# Mutating a minibinder against cytidylate kinase

The binder covers a patch of cytidylate kinase made of a helix, neighboring strands and the loops around them, where hydrophobic side chains lie among charged and polar ones. The binder has 63 residues and meets this surface with its first helix, a short strand and the adjoining loops.

Target sequence: MIITIGGLAGTGTTTVARILSERMGIPCVSAGDVFRQMAAERELDILEFSRIAEENPEIDIEIDRRQARLADEHEDLILEGRLSAHFARADLKVLLIAPFDVRAQRISVRESKDIETVREEIRIRERSEAQRYREIHGIDVDDLEVYDIVINTNRFDAEAS

Starting binder: MTEEEKMFEKVKKVLKKILLILMLEGLISFETIEVFFYKYKAFKGRLPQILKEVREEYEKIMQ

Modelled complex:
Amino acid sequence: MIITIGGLAGTGTTTVARILSERMGIPCVSAGDVFRQMAAERELDILEFSRIAEENPEIDIEIDRRQARLADEHEDLILEGRLSAHFARADLKVLLIAPFDVRAQRISVRESKDIETVREEIRIRERSEAQRYREIHGIDVDDLEVYDIVINTNRFDAEAS
Amino acid sequence: MTEEEKMFEKVKKVLKKILLILMLEGLISFETIEVFFYKYKAFKGRLPQILKEVREEYEKIMQ
């Protein structure tokens, strides 16, 4: 059983994927796990690799390709990532959504940042990411046809993940 | 069973387990859950029965 968990920041994808992995006994690999592995392979710390990735869109392509390969190589796997559903085969493709203000509040608590700063950062990042996905992959992030199910997570606890 | 029916039953079982886990963790609720299917092949018209079955299992656990 291959499951993908996707969503915008603050929808709870990391928390959901971790909980499902634990409760179902299925291994979980996040896009972040792949990113950290790629940094380690290059003997770079995460901050330096993040700067390189911002300038090199092929890093994002490699993350997606690695997740797709993992899906092909496993009988049971949970993949967590913004684009995992677009590139990996899966038996169930799940999208998490939540209202913008709910997402901003969760990120503000998680990162100990001022809520107004978080709201501005989210708007800028999401606009930039949507444009990059369209230009590099031809993906319209507002087109939900790739997903089997969409779950609204607006009732998550206020506790930090 | 046909291959399509076997796939549907496998996916339905997994979906019910996901929903049950999220309900038990308090991450979603039966009163406010919003679930949308964009691929209707496997789940068209079946969400009410799936949610009913999840609620029954949830109530057994919470007794």
């Amino acid at each position: 059983m291959i499951i993908t968990i996707g969503g915008l920041a603050g929808t709870g994808t990391t928390t959901v994927a971790r909980i499902l992995s634990e409760r179902m006994g299925i291994p979980c690999v996040s896009a972040g796990d792949v990113f950290r592995q790629m940094a380690a392979e290059r003997e770079l710390d995460i901050l330096e690799f993040s700067r390189i990735a911002e300038e090199n869109p092929e890093i994002d392509i490699e993350i997606d390709r690695r997740q797709a390969r993992l899906a092909d190589e496993h009988e049971d796997l949970i993949l967590e990532g913004r684009l995992s559903a677009h590139f990996a085969r899966a038996d169930l493709k799940v999208l998490l959504i939540a209202p913008f203000d709910v997402r901003a509040q969760r990120i503000s608590v998680r990162e100990s940042k001022d809520i107004e700063t978080v709201r501005e950062e989210i708007r800028i990042r999401e606009r930039s990411e949507a444009q990059r996905y369209r230009e590099i992959h031809g993906i319209d992030v507002d087109d939900l046809e790739v997903y089997d199910i969409v779950i609204n997570t607006n009732r998550f606890d206020a506790e930090a993940s | 069973m046909t291959e399509e029916e076997k796939m549907f039953e496998k996916v339905k079982k997994v979906l019910k387990k996901i929903l049950l886990i999220l309900m038990l963790e308090g991450l979603i609720s039966f009163e406010t859950i919003e679930v949308f299917f964009y691929k209707y092949k496997a789940f068209k018209g079946r969400l009410p029965q799936i949610l009913k079955e999840v609620r029954e299992e949830y109530e057994k656990i919470m007794q």

All structures and binding outcomes here are computed by a model rather than measured. Each design adds one mutation to the reference, meaning the best binder so far, and is compared with it.

## Design 1: K17E

Q: Is binding better after K17E, or not?

A: Far better, the prediction says. In the binder's first helix, K17 rests against target M24. Glutamate keeps that contact and adds a salt bridge to target R23, so a negative charge probably suits this spot better than a positive one.

The whole binder also shifts, and the gain may not come from the bridge alone. Binder M7 now reaches target D91, and binder V11 reaches target M1 and L92. Meanwhile, binder E25 gives up its own bridge to R23, and binder I21 and L27 leave target M24 and F156, respectively. K17E is carried forward.

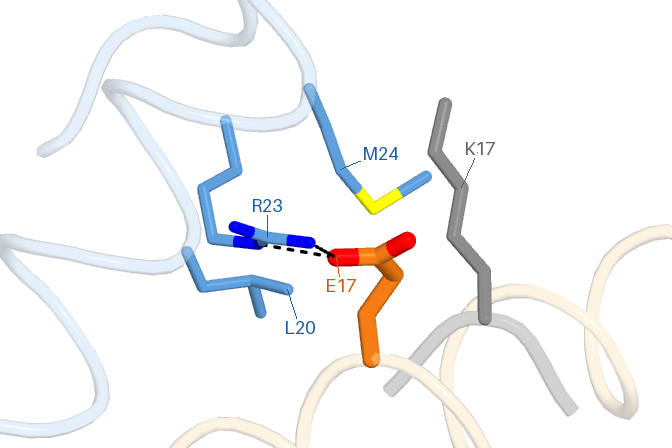
K17E, with the old side chain in gray, the new one in orange, and target L20, R23 and M24 in blue. In every panel, a dashed line is a polar contact in that particular model; the text follows the consensus of the predictions, so the two can differ.

## Design 2: K16M

Q: Does the K16M variant retain, exceed or fall short of the reference's binding?

A: It is predicted to retain it. Neither lysine nor methionine at this helix position makes lasting contact with the target, which may be why the charge is dispensable. Binder Y38 loses touch with target E145 at no apparent cost. The reference keeps K16.

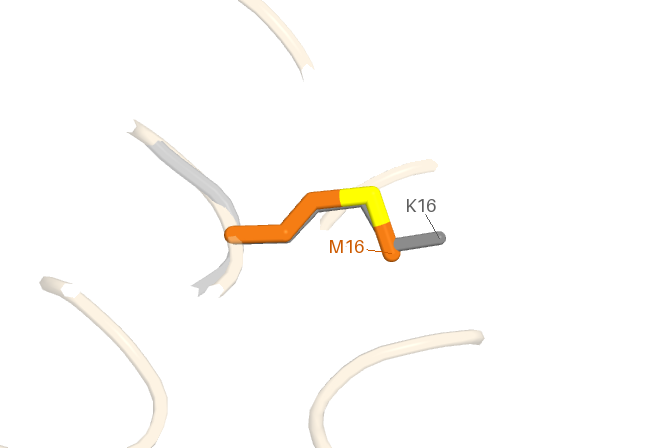
K16M, with no target residue near enough to draw.

## Design 3: L20W

Q: Does L20W affect how the binder binds the target?

A: It seems to: predicted binding weakens greatly. Binder L20, in the first helix, only grazes target R23, while tryptophan lies against it. Elsewhere, binder K13 parts from target M24, and binder Y38 from target E145. The bulky ring may disturb how the helix sits beside R23, the partner of binder E17. The mutation is dropped.

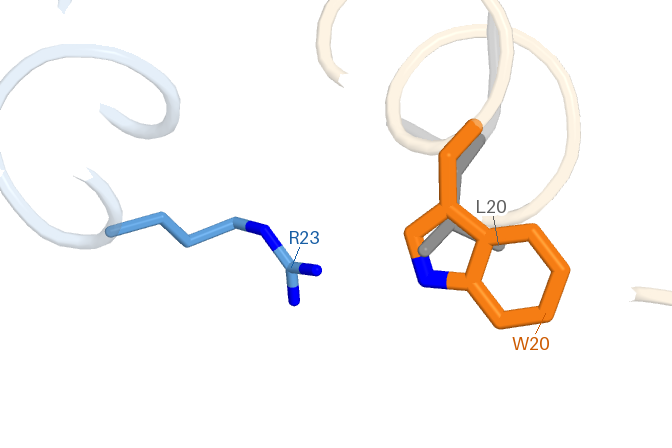
L20W beside target R23.

## Design 4: V11S

Q: Is the V11S variant better, worse or the same as the reference for binding the target?

A: Worse, in the model. From the first helix, valine presses against target M1 and L92, whereas serine keeps only L92. Binder K39 also loses a backbone hydrogen bond to target D148, although binder I18 gains contact with target V94. A small polar side chain probably covers this hydrophobic spot less well. V11 stays.

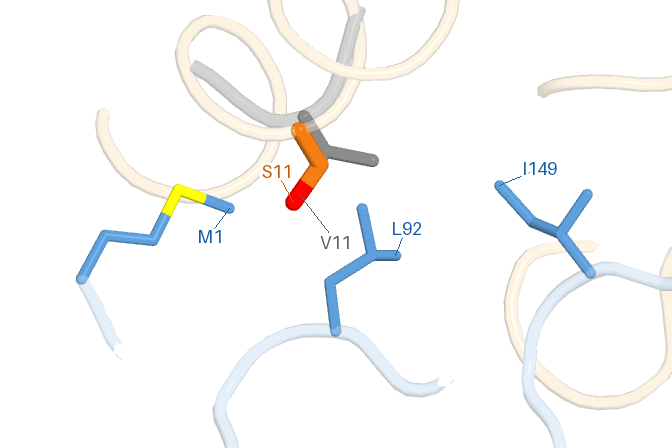
V11S with target M1, L92 and I149.

## Design 5: Y40F

Q: If we make Y40F, do we lose affinity?

A: No, predicted affinity is kept. In the loop after the binder's strand, Y40 lies against target L92 and D148 and hydrogen-bonds to the backbone of target D91. Phenylalanine lacks the hydroxyl and loses that bond but preserves the packing, which suggests the hydroxyl adds little. With no gain, the reference is unchanged.

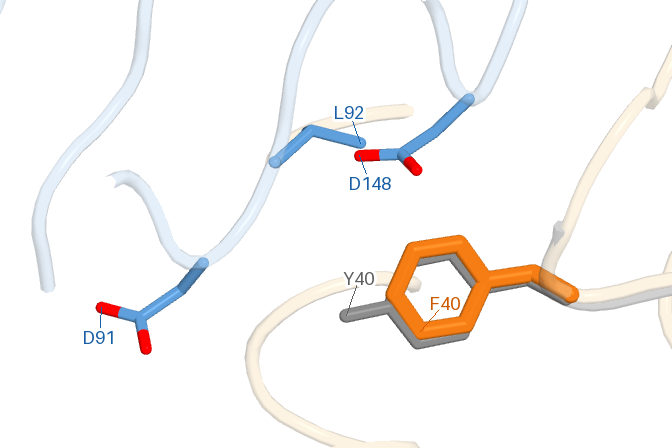
Y40F with target D91, L92 and D148.

## Design 6: Y38R

Q: Suppose we introduce Y38R. What happens to binding?

A: Computed binding stays put. Binder Y38, just past the strand, contacts target L144, E145 and V150. Arginine leaves L144 and V150, lies along the target's acidic E145 and D148, and hydrogen-bonds to the E145 backbone. The backbone bond to target D148 survives. Polar contacts may offset the lost hydrophobic ones, and the reference keeps tyrosine.

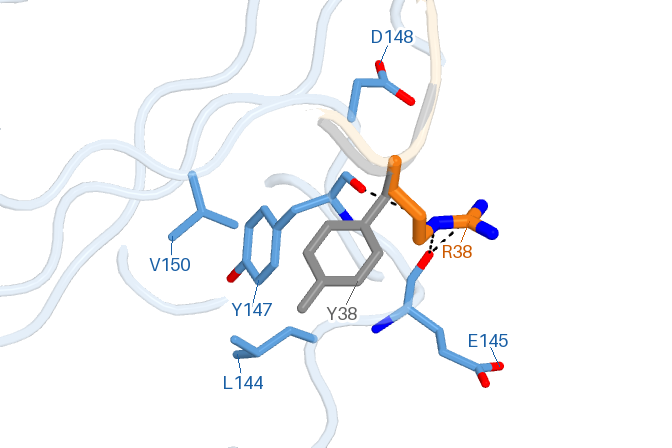
Y38R with target L144, E145, Y147, D148 and V150.

## Design 7: L20A

Q: Is binding better after L20A, or not?

A: It is not: the prediction is worse. Alanine, like leucine, only brushes target R23, so the contacts do not explain the loss. Since both a larger and a smaller side chain do worse, leucine may help support the binder's own structure. It stays in place.

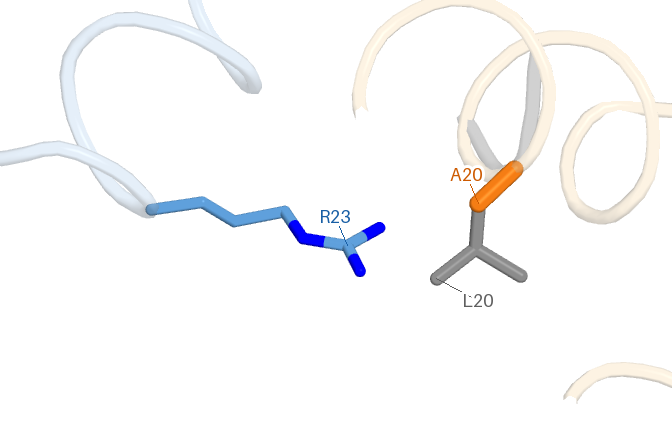
L20A beside target R23.

## Design 8: G26S

Q: Does the G26S variant match, exceed or fall short of the reference's binding?

A: It matches it in the model. In the loop after the first helix, glycine makes a backbone hydrogen bond to target R155. Serine has only glancing contact with target R155 and F156, so that bond appears expendable. The mutation is not kept.

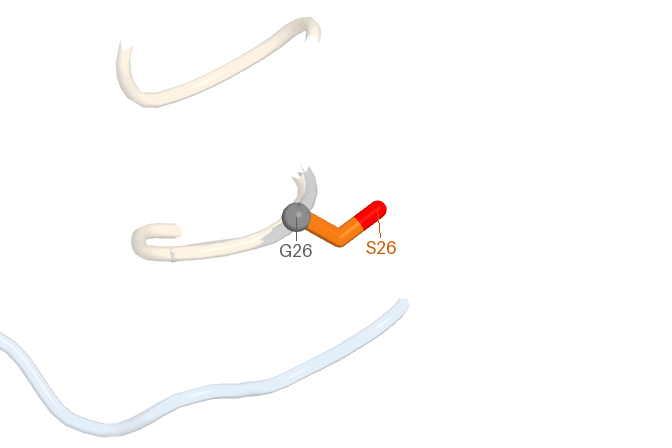
G26S, with no target residue close enough to show.

## Design 9: K10M

Q: Does K10M affect how the binder binds the target?

A: It doesn't appear to in the prediction. Both side chains reach from the first helix to target M1, and the hydrocarbon part of lysine plausibly serves as well as methionine. Binder Y38 loses contact with target E145. The reference keeps K10.

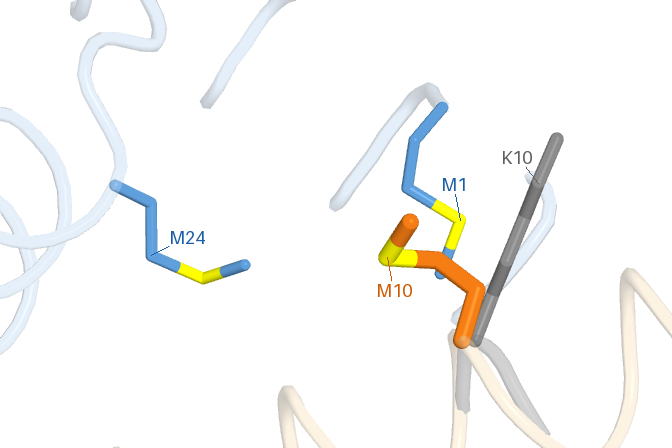
K10M with target M1 and M24.

## Design 10: M7R

Q: Is the M7R variant better, worse or the same as the reference?

A: Its modelled binding is worse. M7, early in the binder's helix, rests on target D91. Arginine might seem a natural partner for aspartate, but it hardly reaches D91 and forms no salt bridge. Binder Y38 also leaves target E145, but that happens in neutral designs too, so lost methionine packing is the likelier cause. M7 stays.

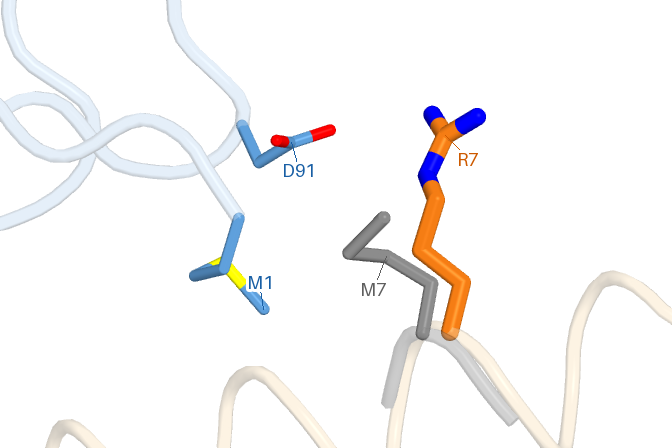
M7R with target M1 and D91.

## Design 11: I28A

Q: If we make I28A, do we lose affinity?

A: No, we are predicted to gain it. Isoleucine and alanine at this loop position both contact target T153, and the differences arise elsewhere. Binder L27 gains a backbone hydrogen bond to T153, binder E17 meets target L20, and binder I18 meets target V94. The smaller side chain may let the loop and helix settle more closely. The reference now carries K17E/I28A.

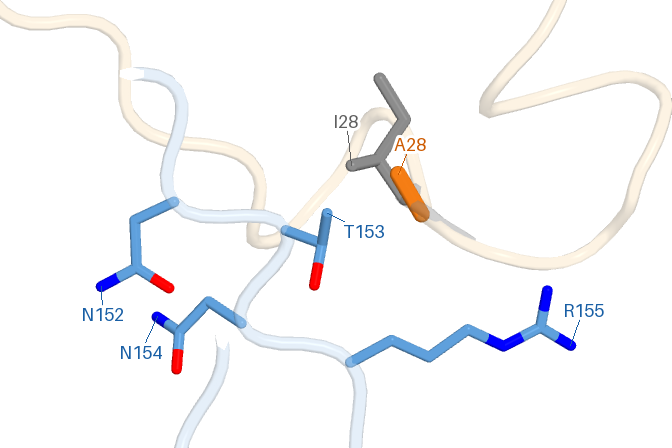
I28A with target N152, T153, N154 and R155.

## Design 12: F8T

Q: Suppose we introduce F8T. What happens to binding?

A: It is expected to hold steady. Neither side chain at this helix position consistently touches the target, which probably explains the tolerance. Binder M7 picks up target M1, while binder T32 stops packing against target N154. The mutation is set aside.

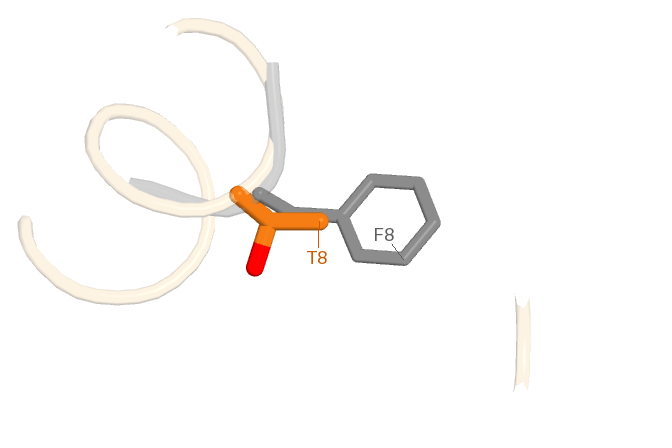
F8T, with no target residue near enough to draw.

## Design 13: K16M

Q: With I28A in place, is binding better after K16M, or not?

A: Not better; the prediction is unchanged. Binder position 16 again has no steady partner on the target with either side chain, and this time no other contacts change. K16 stays.

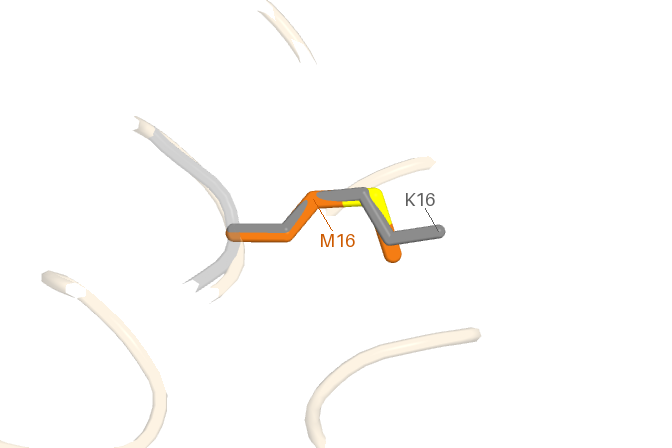
K16M, with no target residue close enough to show.

## Design 14: T32Y

Q: Does the T32Y variant retain, exceed or fall short of the reference's binding?

A: It retains it, as computed. In the loop before the binder's strand, T32 touches target N154 and hydrogen-bonds with it. Tyrosine lies against target F156 and D157 instead, and binder L27 loses its bond to target T153. The ring's packing may compensate for the missing hydrogen bonds. The reference keeps threonine.

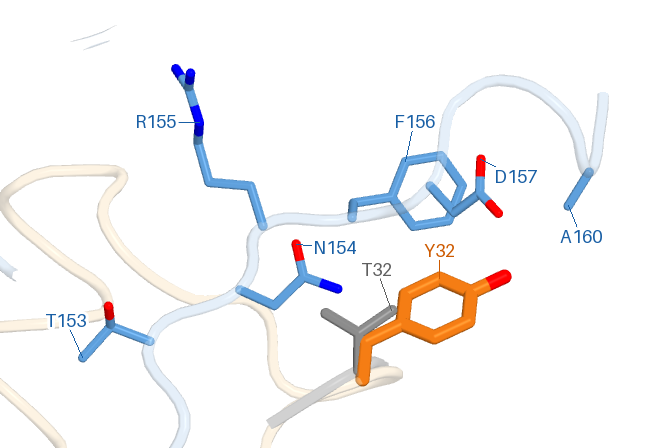
T32Y with target residues including N154, F156 and D157.

## Design 15: S29Y

Q: Does S29Y affect how the binder binds the target?

A: The model suggests not. This loop serine skims target T153 and R155, and tyrosine merely skims target F156. Binder L27 loses its bond to T153, and binder T32 loses a backbone bond and packing with target N154. The loop seems able to give up these contacts cheaply. S29 stays.

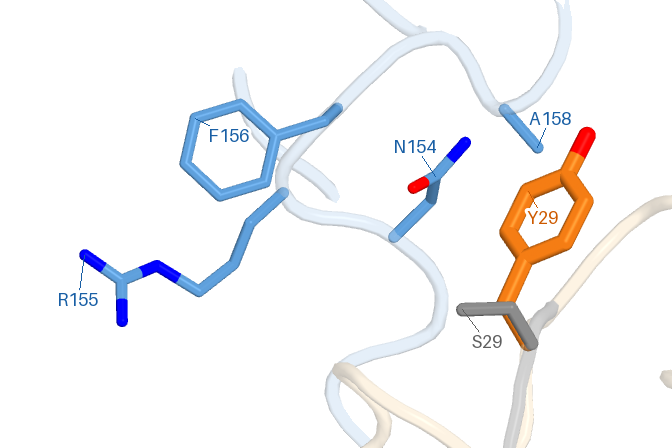
S29Y with target N154, R155, F156 and A158.

## Design 16: E17D

Q: Is the E17D variant better, worse or the same as the reference?

A: Predicted binding is the same. The shorter aspartate keeps the salt bridge from the helix to target R23 but no longer packs against target L20 and M24. Binder V14 gains contact with target L20, while binder K13, L27 and T32 lose contacts with target M24, T153 and N154, respectively. This suggests that charge matters more than length at position 17. The reference keeps glutamate.

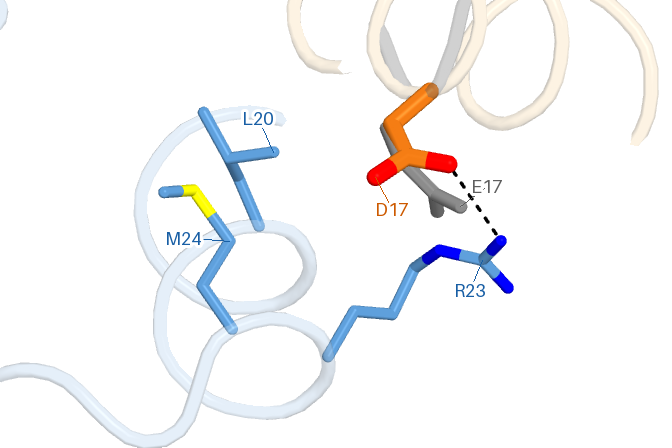
E17D with target L20, R23 and M24.

## The final design: K17E/I28A

The best design overall is design 11, carrying K17E/I28A. It is predicted to bind far better than the start, and its interface is modelled with confidence.

Final binder: MTEEEKMFEKVKKVLKEILLILMLEGLASFETIEVFFYKYKAFKGRLPQILKEVREEYEKIMQ

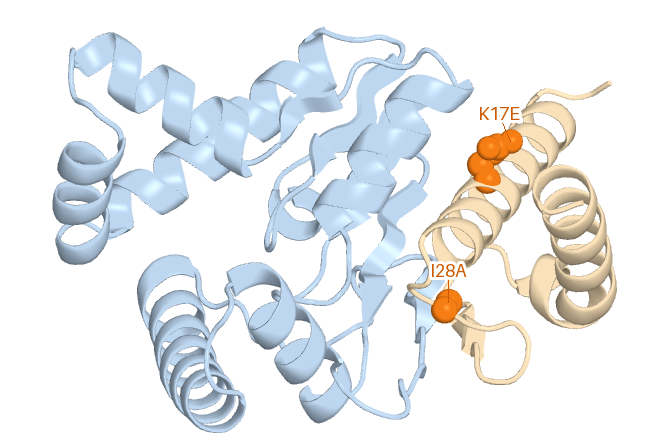
The final complex, with the target in pale blue, the binder in pale orange and the K17E/I28A side chains as orange spheres.

## What this target wants

The predictions favor an acidic side chain at binder position 17, facing target R23, and a small one at 28, beside target T153. They also favor nonpolar packing from binder M7 and V11, and leucine at binder position 20.

In the final model, binder V14, I18, I21 and L22 cover the hydrophobic face of the target's helix, while binder E34, F36, Y38 and K39 pair their backbones with target N152, V150 and D148. Of these binder positions only 38 is varied, and arginine there preserves the pairing.

Binder positions 8, 10, 16, 26, 29, 32, 38 and 40 tolerate the substitutions tried, without predicted benefit. The choices the predictions disfavor in the binder are lysine at 17, arginine at 7, serine at 11, isoleucine at 28, and alanine or especially tryptophan at 20.